# Tuning a minibinder against a PaaI family thioesterase

The starting design was an 81-residue minibinder whose first helix lay across the strands of its target, a PaaI family thioesterase from Bacillaceae. All structures and binding effects here were predicted by a model, and experiments might show otherwise.

Target sequence: MKGGGVMAVSDDYLQWLTKEFEESPYWKLLGISMDKLEQGEAVIKMPVKDELLNSNGMMHGGAIASILDSIIGVVIRSSRDVRVATISLTTQFIAPVKEGILYAEAKTINKGKRIQYVESKVIDEKGTIIGTALGTFAIKEKQ

Starting binder sequence: SNSSSNGLGNFSPEDLEIARVMAQAVELLRAQAPYAGHPKLVEIRRLANRVEENEDDSYKPLLVEIRRLMREYKAEQGLPQ

Backbone model:
Amino acid sequence: MKGGGVMAVSDDYLQWLTKEFEESPYWKLLGISMDKLEQGEAVIKMPVKDELLNSNGMMHGGAIASILDSIIGVVIRSSRDVRVATISLTTQFIAPVKEGILYAEAKTINKGKRIQYVESKVIDEKGTIIGTALGTFAIKEKQ
Amino acid sequence: SNSSSNGLGNFSPEDLEIARVMAQAVELLRAQAPYAGHPKLVEIRRLANRVEENEDDSYKPLLVEIRRLMREYKAEQGLPQ
């Protein structure tokens, strides 16, 4: 659902946003990239890399949590040129994964001026849900 | 410009206090959705909406009341504080 009163963002802004996220050190470390970006909707992806595996050879929960958090920030900022900060992120780790590419998407549950409550999930190439999160994010207009 | 803890530096302590109380309220309302008609939950939702809509400093009494109602509701329901 697009929020009422939200001004349209430009394609140039969305291209800039893609570059901002993809060139950030943490996304480079994890291998996260943009798969789809539209106003209010995004998909990001992260390949399973050996450096991200836990001691059992499965994708580390921290990496799963990181992409669950990242997609929320992307979706919020795709709707408006704002600053965001994660206030809380509650995760559920549903299934293990050891190979392939993971995809994440997010859906705003409660859209506010000061706070947004957003749901995210990460799935594998077969559509298996690997993890979910509920995030509460602070929002502030840029000056 | 990210969604990590680094983004917190762009927010005043006051902004973060508001965000934390509002996050707790939204999370409680979500977790207690089957009981959405309970008078305390109705009032928490009403007050939270007012905090979101207020652009001046009148939010502070609303936050105090939201905290109080959440505390009382959780005690009544045997939920962790």

Along the binder's first helix, A19, M22, A23 and V26 rested on target I87, I115, T136 and Y117, respectively, and E27 hydrogen-bonded to target S88 and T136. In the preceding loop, binder F11 nestled among target V84, A85, A138, I139 and K140. The second helix and the loop after it met target residues G112 to I115.

Each candidate was made from, and compared with, the best design so far, called the working design. Residues numbered above 81 belong to the target, and the rest belong to the binder unless stated otherwise.

## 1. V26->W

The edit V26->W, in the first helix, was disfavored by the calculation and dropped. Valine had rested against target Y117. Tryptophan kept that contact and added a hydrogen bond to the same tyrosine, while binder R30 reached L134. These gains did not explain the result, though the bulky indole may have been awkward to accommodate.

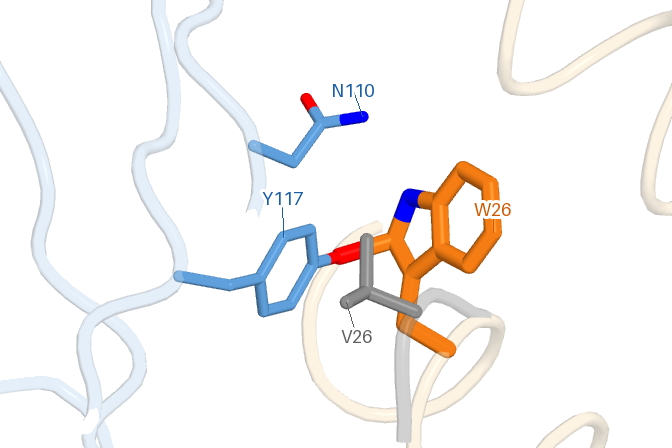
V26->W beside target N110 and Y117, with the old side chain in gray, the new one in orange and target residues in blue. In every panel, a dashed line is a polar contact in that particular model; the description keeps to bonds found in a majority of the models.

## 2. V26->Y

With V26->Y, predicted affinity was essentially unchanged. Tyrosine lay against target I115 as well as Y117, and binder R30 again reached L134. Both aromatic replacements had thus added contacts without a computed benefit, a reminder that touching more of a target need not mean fitting it better. Valine stayed.

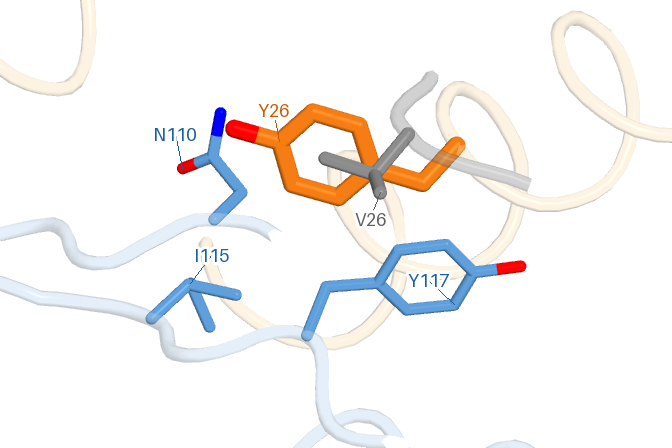
V26->Y with target N110, I115 and Y117.

## 3. S3->D and A19->R

The calculation was indifferent to the pair S3->D and A19->R, and neither was kept. In the N-terminal loop, aspartate lost serine's faint contact with target G73 and V84. In the helix, alanine had sat on I87, whereas arginine stretched across R114, I115 and A138 and hydrogen-bonded to the backbone of R114 and I139. Its positive charge came close to that of R114, so repulsion may have offset the new bonds.

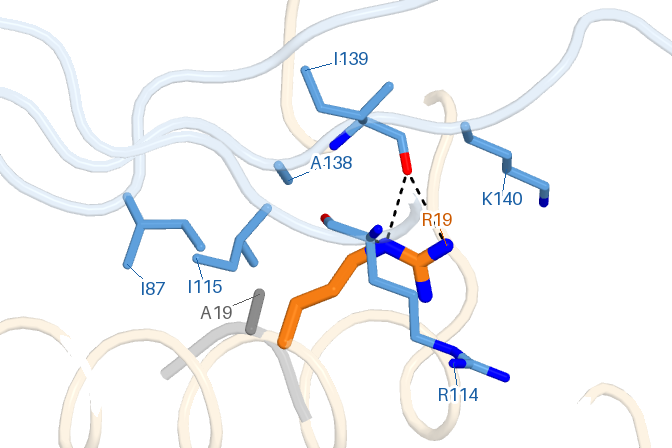
A19->R among target I87, R114, I115, A138, I139 and K140.

## 4. R30->H

R30->H was predicted to stabilize the complex and entered the working design. Both side chains leaned from the first helix onto target I109 and Y117, so the contacts alone offered no explanation. A compact, mostly neutral ring might suit this aliphatic and aromatic patch better than a long, charged chain that gives up more freedom on binding.

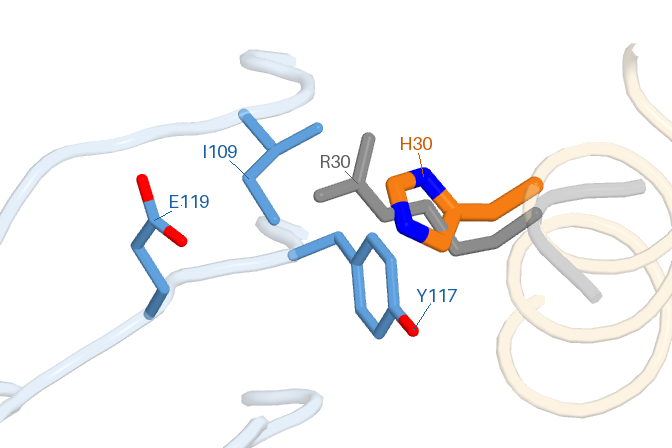
R30->H near target I109, Y117 and E119.

## 5. G7->D and N10->D

Combining the loop edits G7->D and N10->D left expected affinity about where it was. D10 preserved asparagine's contact with target R83 and its backbone hydrogen bond to K140, and it added a salt bridge to R83. D7, however, only grazed V84 and A85, where glycine had made a backbone-to-backbone hydrogen bond with V84. A gain and a loss may have canceled, and neither edit was retained.

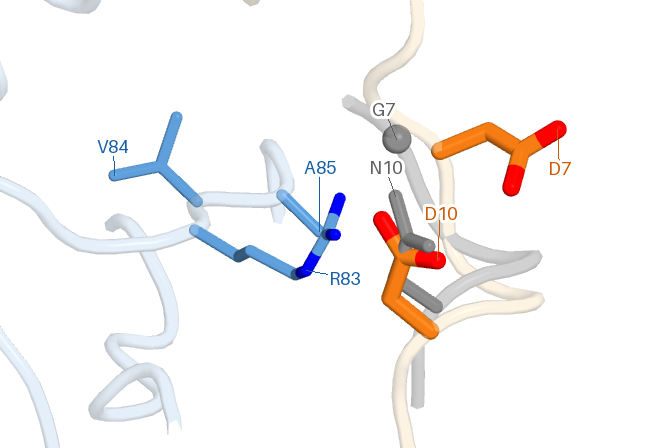
N10->D and G7->D alongside target R83, V84 and A85.

## 6. G7->D and E52->Q

The candidate carrying G7->D and E52->Q was neither favored nor disfavored, so the working design stood. Position 7 again lost its bond to target V84. In the second helix, glutamine kept glutamate's hydrogen bonds to the backbone of R114 and I115 but traded the one to K113 for a bond to N110. Elsewhere, binder S3, S5 and V26 gained contacts while H30 left I109, a rearrangement with no net computed advantage.

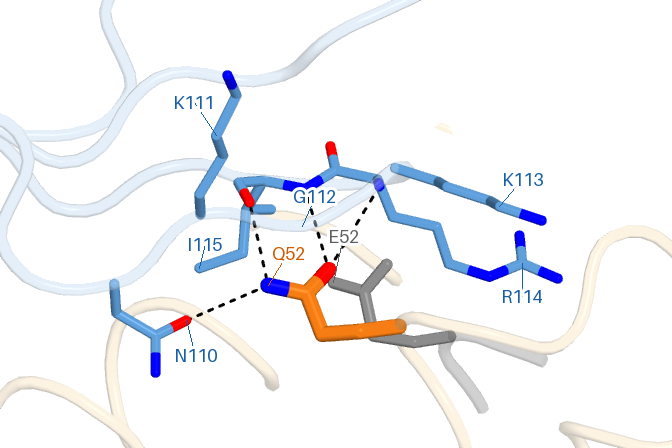
E52->Q beside the target stretch from N110 to I115.

## 7. L16->Y and M22->F

Two first-helix edits, L16->Y and M22->F, were together expected to reduce affinity and were discarded. Tyrosine settled on target A85 and I87, where leucine had only brushed I87, and phenylalanine took methionine's place on I115. Meanwhile, binder G7 and E52 lost hydrogen bonds to the backbone of V84 and I115, respectively, and H30 slipped off I109. The rings may have nudged the binder out of position, although neither could be blamed alone.

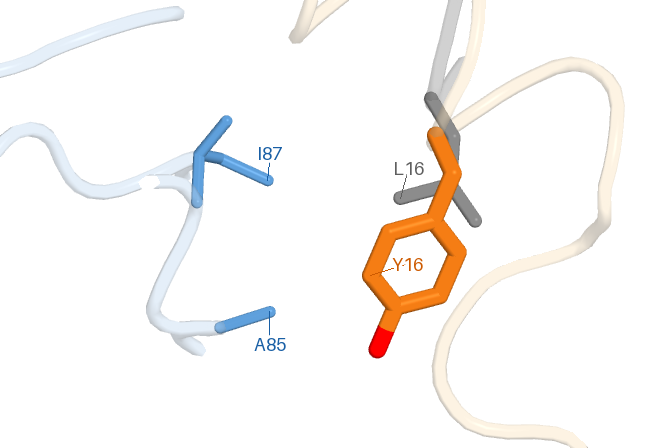
L16->Y with target A85 and I87.

## 8. N6->D

N6->D made no appreciable difference to predicted stability and was not adopted. Asparagine had skimmed target R77, V82, R83 and V84, while aspartate found no lasting partner, and neighboring G7 lost its backbone bond to V84. Placing an acid near arginines did not produce a salt bridge, perhaps because this part of the loop was mobile.

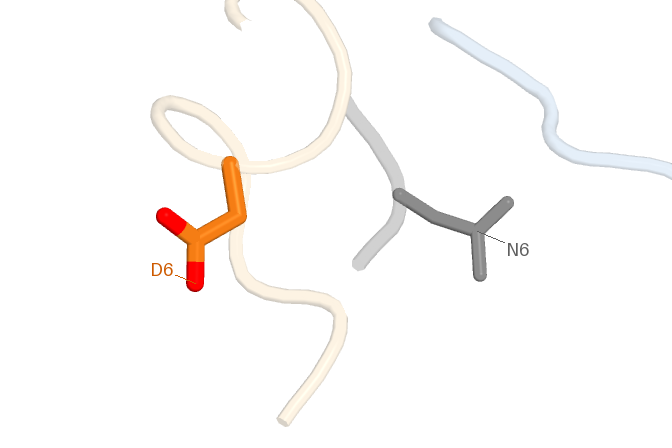
N6->D, with the old binder laid onto the new pose and no target residue close enough to draw.

## 9. D15->E and N54->V

The calculation favored D15->E with N54->V, and both were carried forward. In the first helix, glutamate maintained aspartate's salt bridge to target K140 and also lay against the lysine, plausibly thanks to its extra methylene. Loop position 54 bonded to R114 through its own backbone, which valine could do as well. Binder V26 gained contact with I115, while H30 left I109 and E52 lost its bond to the I115 backbone. The closer fit at K140 may have helped, but the edits were never separated.

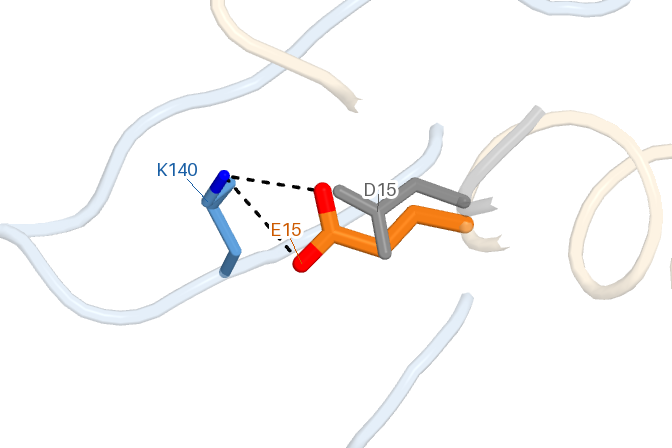
D15->E next to target K140.

## 10. S5->N and M22->L

S5->N and M22->L were jointly expected to enhance affinity, and both joined the working design. Serine had lacked a steady partner, whereas asparagine hydrogen-bonded to E20 on a target helix. Leucine kept methionine's contact with I115 and added R114, which binder I18 also came to touch. Either a new polar anchor for the loop or snugger hydrophobic packing along the helix could have been responsible.

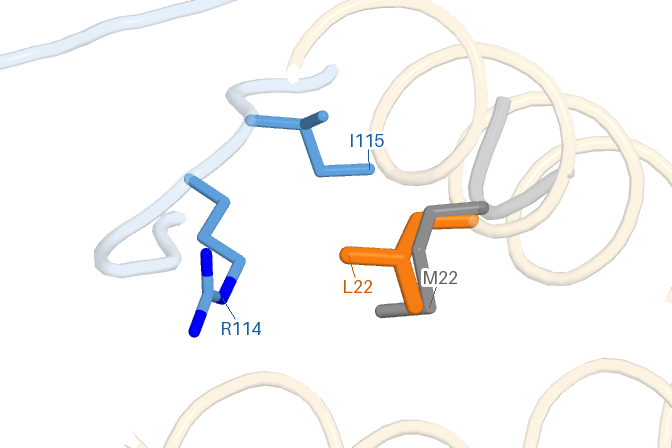
M22->L against target R114 and I115.

## 11. S4->K and N6->R

Predicted binding held level after S4->K and N6->R, and both were set aside. Serine had lightly touched target E20 and R77, and asparagine had rested on V84. Neither long, basic replacement made a persistent contact, which suggested that the original side chains had contributed little.

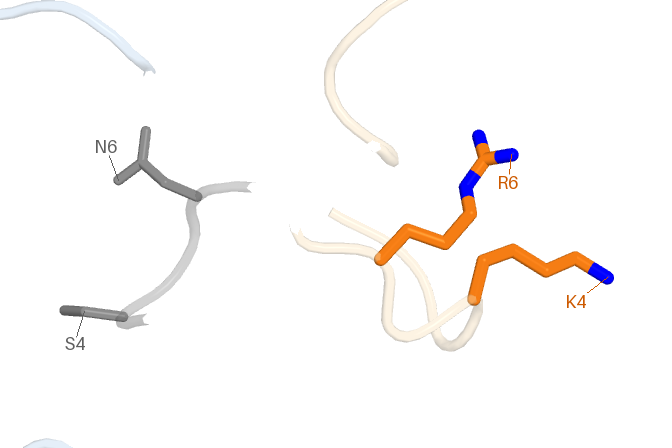
S4->K and N6->R, with the old binder overlaid on the new pose and no target residue within drawing range.

## 12. R20->V and V26->Y

Pairing R20->V with V26->Y was predicted to destabilize the complex greatly, and the working design was left intact. Valine at position 20 only grazed target I87, as arginine had. Y26 kept I115 but exchanged Y117 for N110, while binder A19 lost A138 and E27 lost its hydrogen bond to T136. V26->Y alone had been neutral in the starting design, so the penalty may have come from removing R20, from tyrosine fitting the updated helix poorly, or from both.

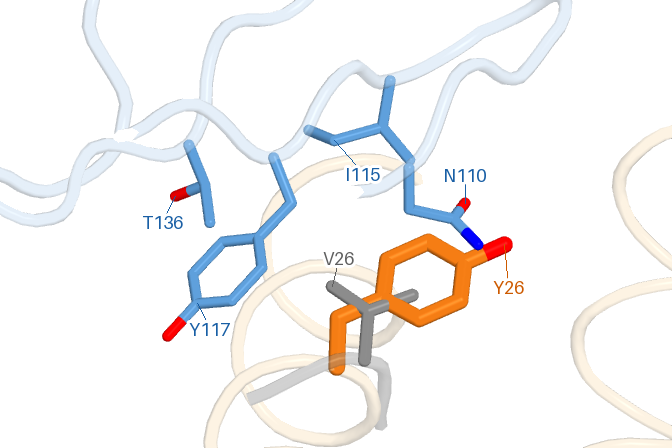
V26->Y amid target N110, I115, Y117 and T136.

## 13. F11->Y and R20->S

F11->Y together with R20->S was strongly disfavored by the calculation, and neither survived. Tyrosine hydrogen-bonded to the backbone of target A138 but gave up phenylalanine's contacts with V84 and I139, possibly because the hydroxyl displaced the ring in this largely nonpolar site. S20 remained at the fringe of I87, binder A23 gained I87, and A19 again lost A138. Both candidates lacking R20 had now fared badly, hinting at a role that its slight target contact did not explain, though no variant isolated it.

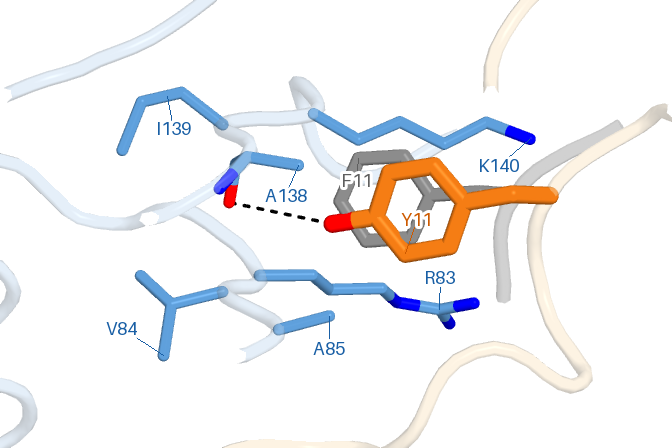
F11->Y surrounded by target R83, V84, A85, A138, I139 and K140.

## 14. A19->G and A23->L

A19->G and A23->L were expected to reduce affinity sharply and were rejected. The alanines had faced the target strands, A19 against I87 and A138 and A23 against T136. The edited binder could not be placed reliably, so its contacts were unknown. Glycine tends to weaken helices and leucine might have crowded a close approach, but both explanations remained conjecture.

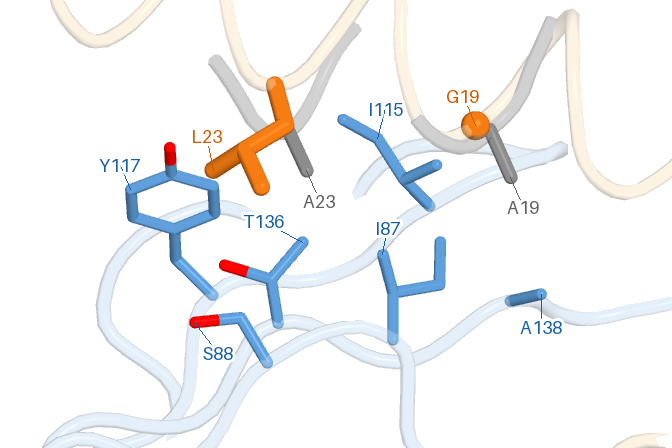
A23->L and A19->G with target I87, S88, I115, Y117, T136 and A138.

## 15. N10->S and L22->I

A large destabilization was predicted for N10->S with L22->I, so neither was kept. Serine retained the backbone hydrogen bond to target K140 but no longer reached R83. Isoleucine held I115 but lost R114. Binder A19 shifted from A138 to I115, V26 left I115, and V51 lost its backbone bond to R114. Isoleucine branches closer to the backbone than leucine and may have changed how the helix sat, though the lost R83 contact could also have mattered.

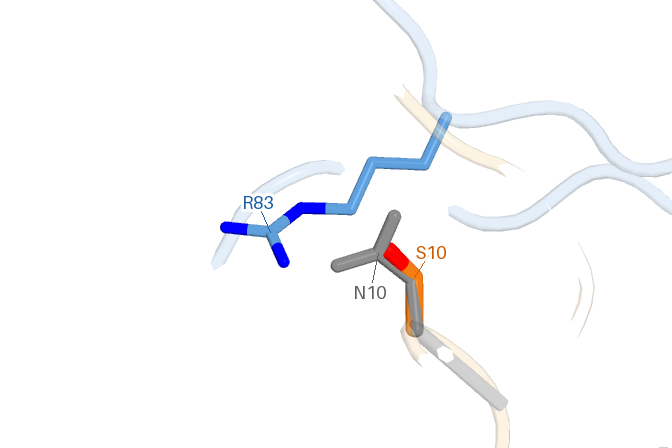
N10->S beside target R83.

## 16. S3->Y and N10->D

S3->Y and N10->D brought no clear change in computed stability, and the working design remained as it was. Tyrosine, like serine, found no stable hold on the target. Aspartate again added a salt bridge to R83 without an evident benefit, perhaps because pairing the charges only repaid the cost of drawing them out of water.

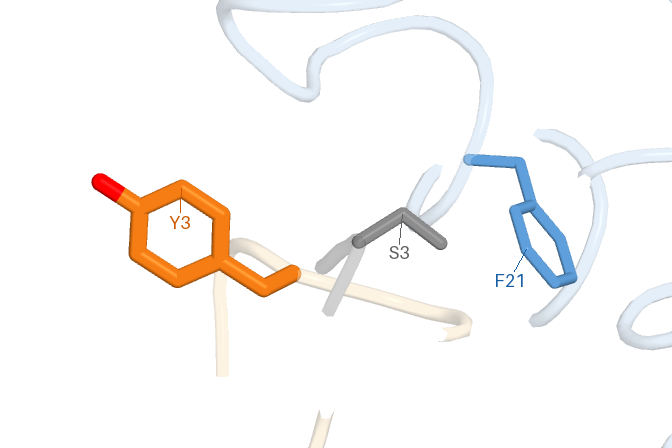
S3->Y with target F21.

## What the predictions favor at this target

The best design overall was candidate 10, which carried S5->N, D15->E, M22->L, R30->H and N54->V. The calculation favored it by a wide margin over the start, and its interface was predicted with confidence.

Final binder sequence: SNSSNNGLGNFSPEELEIARVLAQAVELLHAQAPYAGHPKLVEIRRLANRVEEVEDDSYKPLLVEIRRLMREYKAEQGLPQ

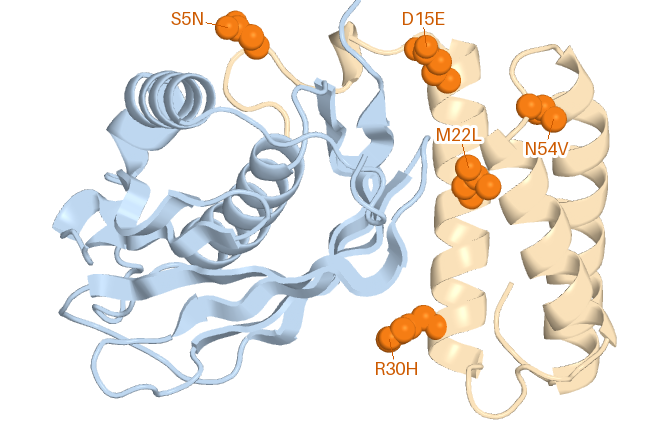
The whole final complex, with the target in pale blue, the binder in pale orange and side chains that differ from the start as orange spheres.

The predictions favored a helix lying close against the target strands, with small alanines at binder positions 19 and 23, leucine at 22 against R114 and I115, and valine at 26 against I115 and Y117. Histidine at 30, resting on Y117, was the only edit favored in isolation. Phenylalanine at 11 filled the largely nonpolar site around V84 and A138.

Polar contacts framed this core in the preferred design. Binder E27 bonded to S88 and T136, N5 bonded to target E20, and the acids E15 and E55 paired with K140 and K113. E52 held the backbone of the target loop, while positions 7, 10, 51 and 54 made hydrogen bonds through their own backbones.

New charges in the N-terminal loop brought no predicted gain. The calculations argued against tryptophan at 26 and against paired aromatics at 16 and 22. They argued most strongly against the combinations that replaced binder R20, changed both central alanines, or joined serine at 10 with isoleucine at 22. Overall, they preferred compact side chains along the helix face to larger ones that merely reached more of the target.